Substitutions in a nanobody against a HicA-like toxin

The nanobody covered a face of the HicA-like toxin built from beta strands and their adjoining loops, where leucines and aromatic side chains lay among charged and polar ones.

Target sequence: MARVKKFDLVELDKDGWFSAKVSGKFRGLVEKTGRSNYTLHLGKRDVTNFKTKKALETWLTEKWA

Starting nanobody: QVQLVESGGGLVQPRGSLRLSCAASGFTSGILIVSWYRQAPGKEREMVSTILMFIGYANYSDSVKGRFTISRDNAKNTVYLHMNSLKPEDTAVYYCNAVLEGSSPWGQGTQVTVSS

Predicted complex (target, then binder):
């Protein structure tokens, strides 16, 4: 199966905030609060933290496979 | 294009309450984040509260935490700042800011004055 998921973090005009997209679709807001903390906001109480951009990419692309 | 109009400011006594509104119009993409900022004379503009419009998650500066509440009405494209237990140091012009992909417009501001 040759499937490519394109992950994008689009920097917003607010320091440390990004729009996370998978294959062009908005999937959540991301707040970077330090060198090793990416907080993904999906729902009111669904906050998931990652130490690296790559970990966030892997998790989000697997969720939206 | 995107217009933000603040309202609800005024003169209030200490320990009083006010509700500010930020009404948005003219947008062609979703508003992602709305924040309230304030600026007192001779001071830098400072963040007061932020709400993630998609999910309703909210955050507050330490100076207002427990006294102010930010909320949204997605049907009206309006964000509110409920201000309680007001103090003279809350006196400022309050601005709303919206973040969209590609732009981050500001409103014109609304004056809040807490008598001393």
């Amino acid at each position: 199966m040759a499937r490519v998921k394109k992950f994008d973090l689009v920097e917003l005009d607010k320091d440390g905030w990004f729009s996370a997209k998978v294959s062009g679709k908005f999937r959540g807001l991301v707040e970077k609060t330090g060198r090793s903390n990416y907080t993904l906001h999906l729902g009111k109480r669904d906050v998931t933290n990652f130490k690296t951009k790559k970990a966030l990419e892997t998790w989000l692309t697997e969720k939206w496979a | 294009q995107v217009q933000l109009v603040e309202s609800g400011g005024g003169l209030v006594q200490p320990r009083g309450s006010l509700r500010l509104s930020c009404a948005a119009s003219g947008f062609t993409s979703g508003i992602l984040i709305v924040s309230w900022y304030r600026q007192a004379p001779g001071k830098e503009r400072e963040m007061v509260s932020t709400i993630l419009m998609f999910i309703g998650y909210a955050n507050y500066s330490d100076s207002v935490k427990g006294r102010f509440t930010i909320s949204r009405d997605n049907a009206k494209n309006t964000v509110y700042l409920h201000m309680n237990s007001l103090k003279p140091e809350d006196t400022a012009v309050y601005y709303c800011n919206a973040v969209l992909e590609g732009s981050s417009p500001w409103g014109q501001g609304t004056q809040v004055t807490v008598s001393s």

Residues are numbered sequentially along each chain, not by an antibody scheme. Every structure here came from a model, and every effect on binding was predicted from those structures rather than measured.

At the start, binder L32 and I33 in CDR1 rested against target L12, K14, W17, F26 and L29. In CDR2, binder L52 met target W17, L29 and H41, while binder F54, I55 and Y57 covered target F26 and H41 through G43. In CDR3, binder V99 lay against target L12 and K14, and binder E101 made polar contacts with target S19 and K21. Each mutant was built on the incumbent, the best design so far, and compared with it.

For I to W at position 33, the computed result was weaker binding. The isoleucine had fitted against target K14 and W17, and the mutant could not be placed reliably. The much larger indole may not have fitted that space.

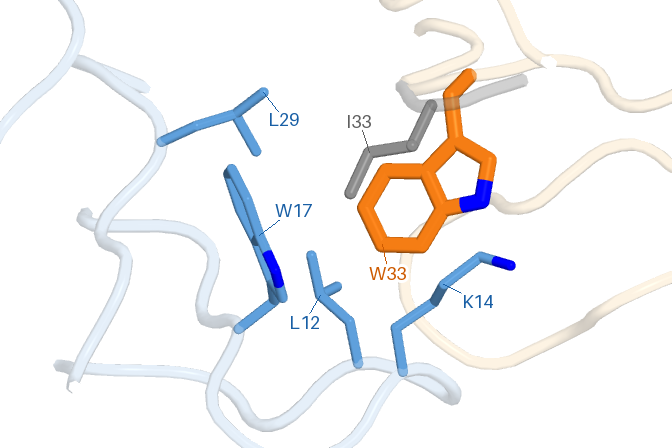
I to W at position 33, with the old side chain in gray, the new one in orange and target L12, K14, W17 and L29 in blue. Throughout, dashed lines are the polar contacts of just the one model drawn; only those that persist from model to model count as bonds in the text.

When F to M at position 54 was made with I to K at position 55, predicted binding went down. Binder F54 had leaned on target F26, and binder I55 on target H41, L42 and G43. The new arrangement was uncertain, and either the lost ring or the added charge could have been responsible.

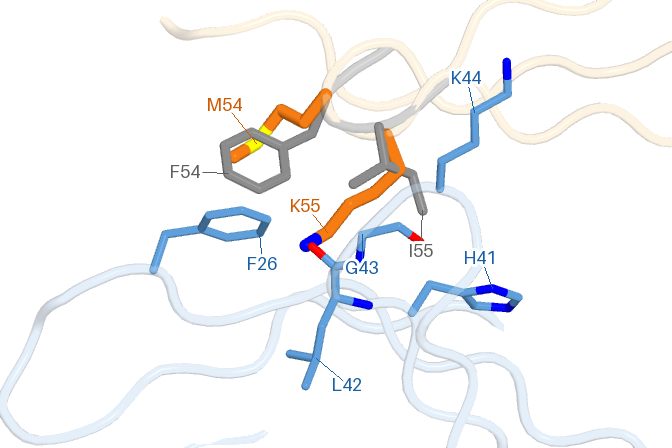
F to M at position 54 and I to K at position 55, laid onto the earlier pose beside target F26, H41, L42, G43 and K44.

I to S at position 55 with Y to L at position 57 put predicted binding above the incumbent's. The serine sat against target G43 and K44, and the leucine only grazed target H41, where the tyrosine had packed. Binder F54 now reached target H41 and L42, perhaps using room the isoleucine had vacated, although neither substitution was tested alone. Both were carried forward.

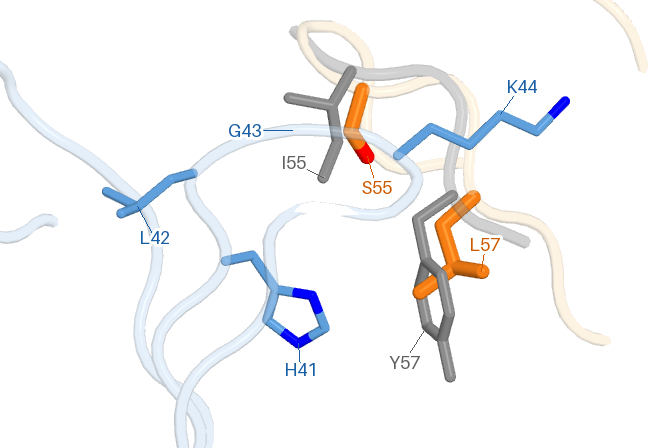
I to S at position 55 and Y to L at position 57, with target H41, L42, G43 and K44.

Computed binding for L to N at position 57 with E to D at position 101 was far weaker. Binder L57 had made little contact, whereas binder E101 had a hydrogen bond to target S19 and a salt bridge to target K21. The shorter aspartate might have fallen short of these partners, but there was no dependable structure to confirm it.

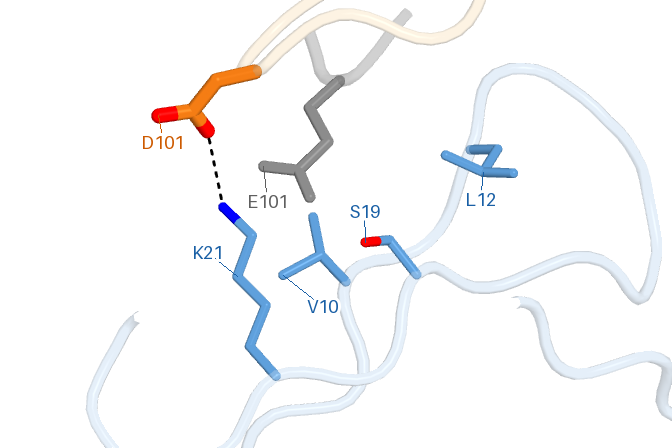
E to D at position 101, with target V10, L12, S19 and K21.

With L to H at position 32 and F to Y at position 54, expected binding fell. The histidine kept the leucine's contacts with target L12, F26 and L29. The tyrosine gained target G43 and a hydrogen bond to the backbone of target L42, but left target L29 and H41. Both substitutions brought polar groups to a hydrophobic patch, which may have cost more than the new bond returned.

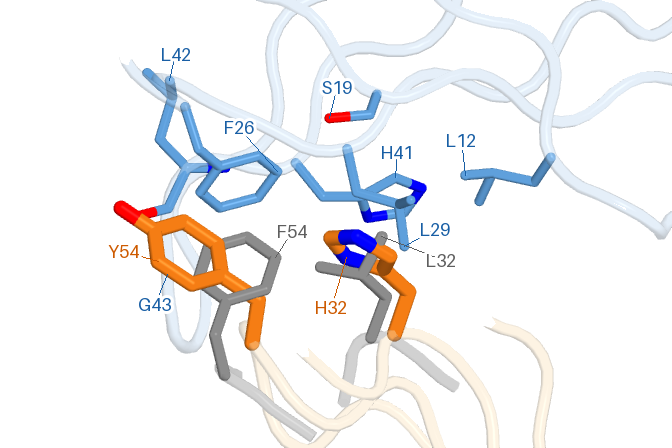
L to H at position 32 and F to Y at position 54, with target L12, F26, L29, H41 and L42.

L to S at position 32 left predicted binding far below the incumbent's. The leucine had nestled among target L12, F26 and L29, and the mutant's placement was unresolved. A small, polar serine would presumably leave that greasy patch uncovered.

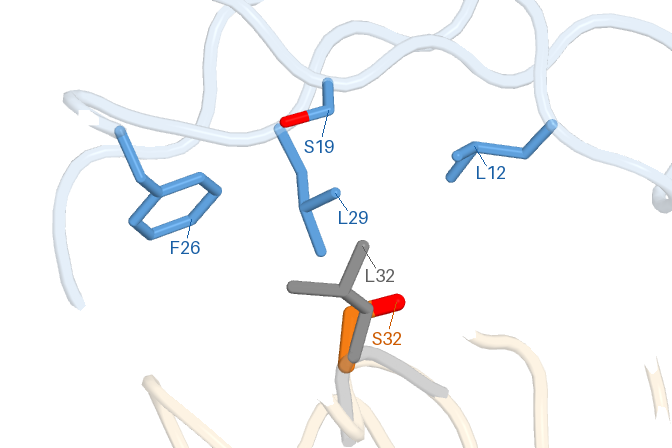
L to S at position 32, overlaid on the earlier pose with target L12, S19, F26 and L29.

The computation for F to T at position 54 with S to D at position 104 gave much weaker binding. Binder F54 had spanned target F26, L29, H41 and L42, and binder S104 had hydrogen-bonded to target D13. No trustworthy complex emerged. Loss of the broad ring and repulsion between the aspartates were both plausible causes.

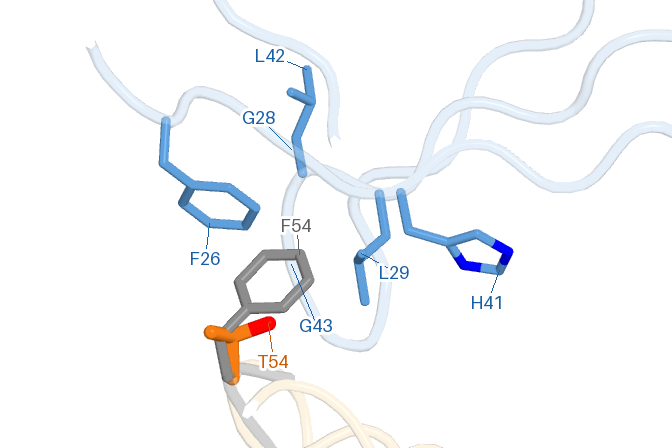
F to T at position 54, laid onto the earlier pose with target F26, L29, H41 and L42.

When S to H at position 104 was made, modelled binding dropped. Like the serine, the histidine touched and hydrogen-bonded to target D13, while elsewhere binder S55 lost contact with target K44. These contacts did not clearly explain the decline.

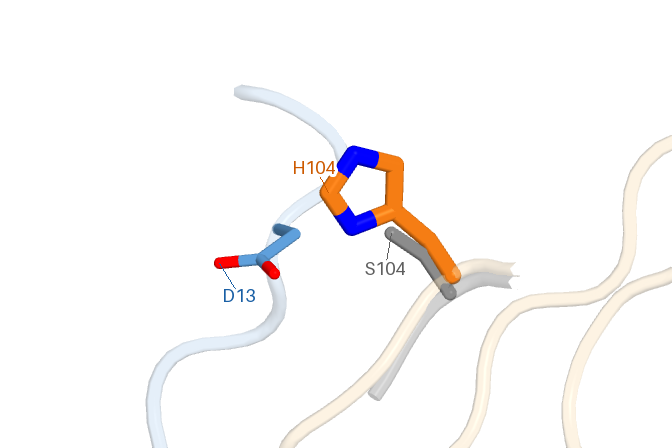
S to H at position 104, beside target D13.

L to A at position 52 with S to T at position 104 sent predicted binding sharply down against the incumbent. Binder L52 had bridged target W17, L29 and H41, a span probably beyond alanine, and threonine added a methyl group where serine had met target D13. The mutant's geometry was doubtful, and the two effects could not be separated.

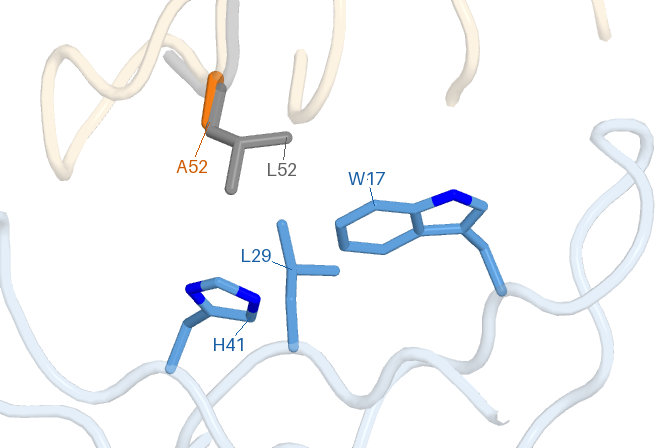
L to A at position 52, superposed on the earlier pose with target W17, L29 and H41.

Far weaker binding was computed for L to D at position 32 with E to W at position 101. The first put a charge where leucine had faced target L12, F26 and L29, and the second removed the acid that paired with target K21. Either could have been damaging, and the model settled on no credible arrangement.

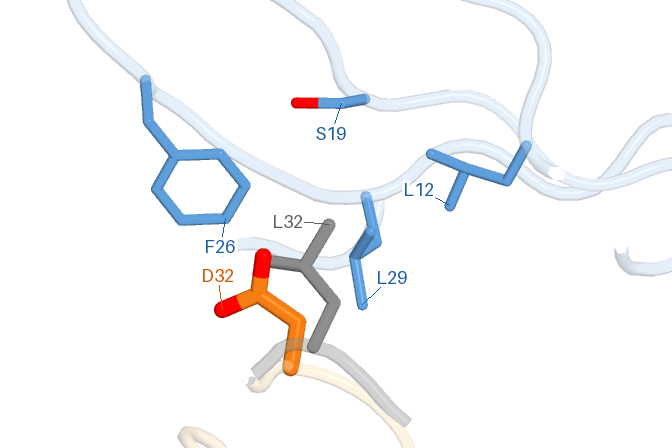
L to D at position 32, laid onto the earlier pose with target L12, S19, F26 and L29.

With L to V at position 32, predicted binding went down. The valine still touched target L12 but no longer reached target F26 or L29, and binder E101 lost its hydrogen bond to target S19. This suggested that the position needed leucine's length as well as its hydrophobicity.

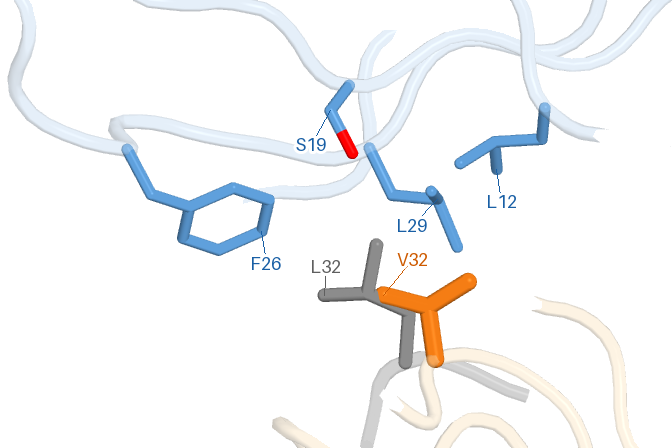
L to V at position 32, with target L12, S19, F26 and L29.

S to L at position 104 brought expected binding far below the incumbent's. A leucine side chain could not replace the serine's hydrogen bond to target D13, and the mutant had no convincing bound structure. Histidine had kept that bond and cost less, consistent with a preference for a polar group here.

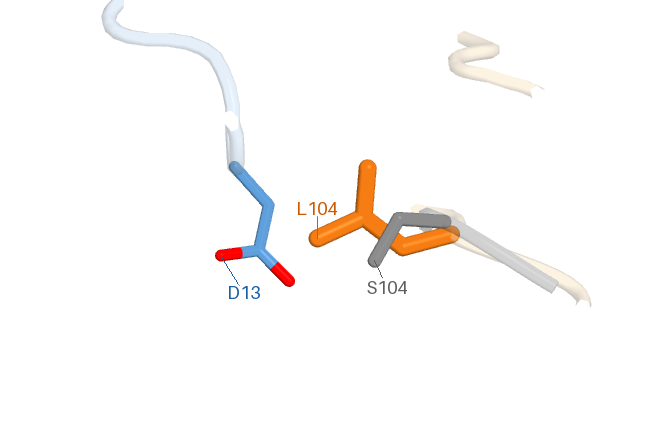
S to L at position 104, overlaid on the earlier pose beside target D13.

For S to D at position 55 with E to Q at position 101, computed binding was weaker. The aspartate stayed against target G43 and K44, and the backbone of binder G56 gained a hydrogen bond to target R45. The glutamine kept the hydrogen bond to target S19 but lost the salt bridge to target K21 and the surrounding packing. The missing charge pair was a likely cause, though it was not isolated.

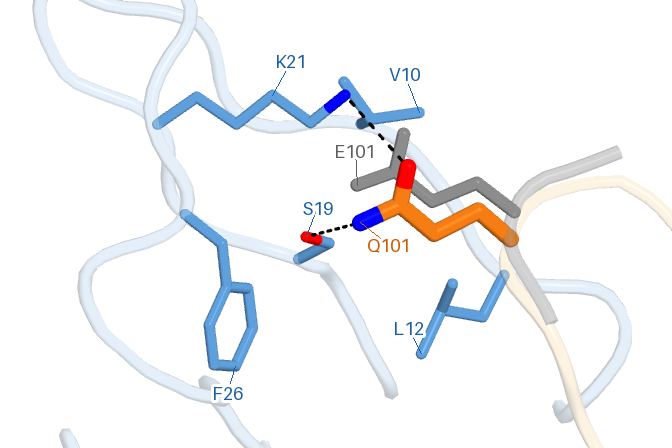
E to Q at position 101, with target V10, L12, S19, K21 and F26.

When I to L at position 33 was combined with L to Y at position 57, predicted binding went up. The new leucine kept the isoleucine's contacts with target K14 and W17, and the restored tyrosine packed against target H41, which its predecessor had only brushed. Binder S35 and Y37 also gained hydrogen bonds to target K14. A better fit at either site could have explained the gain, and both substitutions entered the incumbent.

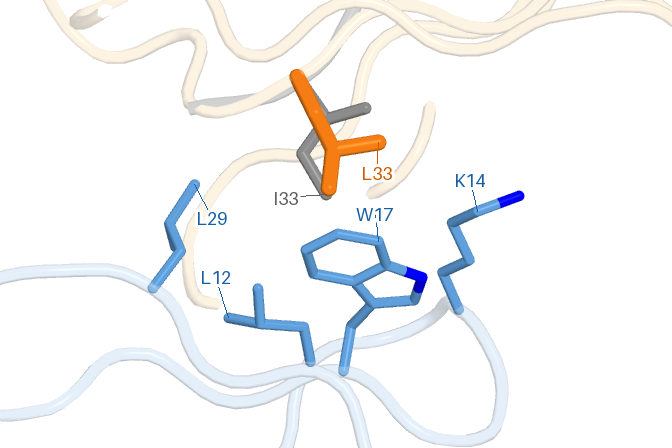
I to L at position 33, with target L12, K14, W17 and L29.

S to F at position 35 raised modelled binding over the incumbent's. The serine's hydrogen bond to target K14 gave way to a ring lying against target K14 and W17. Around that lysine, binder Y37 added packing and binder N97 a hydrogen bond, while binder L33 lost contact. Covering the tryptophan and the lysine's hydrocarbon stem probably helped, particularly as the lysine still had polar partners. The substitution was kept.

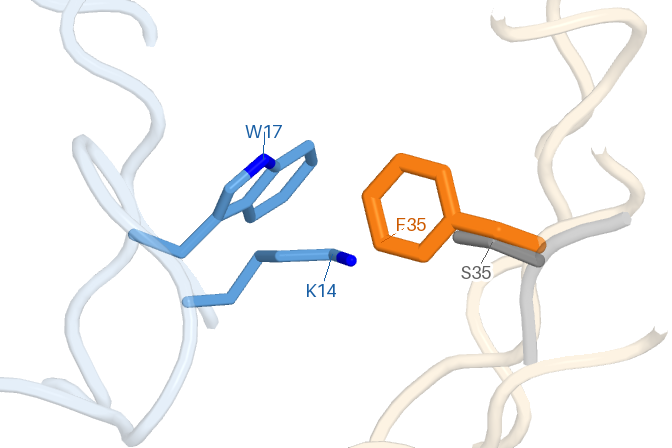
S to F at position 35, with target K14 and W17.

Computed binding for L to E at position 100 was far weaker. The leucine had only skimmed target L12 and D13, and the glutamate scarcely met target L12. Elsewhere, binder F54 lost target G28, binder E101 lost target L12, and the backbone of binder S104 lost a hydrogen bond to target D13. Repulsion from that aspartate or a shift in CDR3 was possible, but the direct contacts did not account for so large a drop.

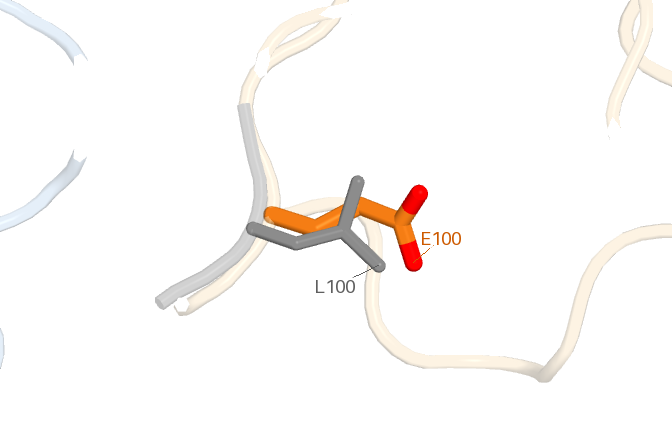
L to E at position 100, with no target residue close enough to be drawn.

The best design overall was the mutant that introduced S to F at position 35. It also carried I to L at position 33 and I to S at position 55, with position 57 back at its original tyrosine. It was predicted to bind far better than the start, and its interface was modelled with confidence.

Final nanobody: QVQLVESGGGLVQPRGSLRLSCAASGFTSGILLVFWYRQAPGKEREMVSTILMFSGYANYSDSVKGRFTISRDNAKNTVYLHMNSLKPEDTAVYYCNAVLEGSSPWGQGTQVTVSS

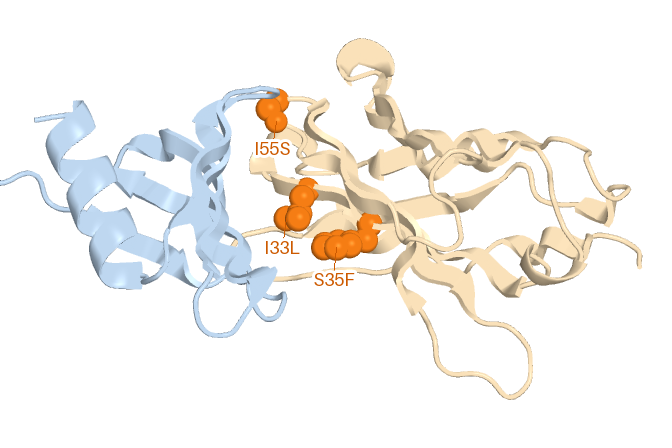
The whole final complex, with the target in pale blue, the binder in pale orange and the side chains that differ from the start as orange spheres.

Against this target, the predictions favored a closely fitted hydrophobic centre. Binder L32 covered target L12 and L29, binder L52 bridged target W17, L29 and H41, and the ring of binder F54 spread from target F26 to L42. Of these, only position 32 was tested alone. Target K14 and W17 were best served by an aromatic ring at binder position 35, with leucine at 33 and with binder Y37 and N97 supplying hydrogen bonds to the lysine. A small serine at binder position 55 and a tyrosine at 57 suited the region around target H41 and K44, though that evidence came from paired substitutions.

At the rim, the predictions favored glutamate at binder position 101 to pair with target K21, and serine at 104 to hydrogen-bond with target D13. They disfavored a shorter or polar side chain at binder position 32, tryptophan at 33, glutamate at 100, and histidine or leucine at 104. Mutants that replaced binder L52, F54 or E101, always alongside another substitution, were all predicted to bind more weakly.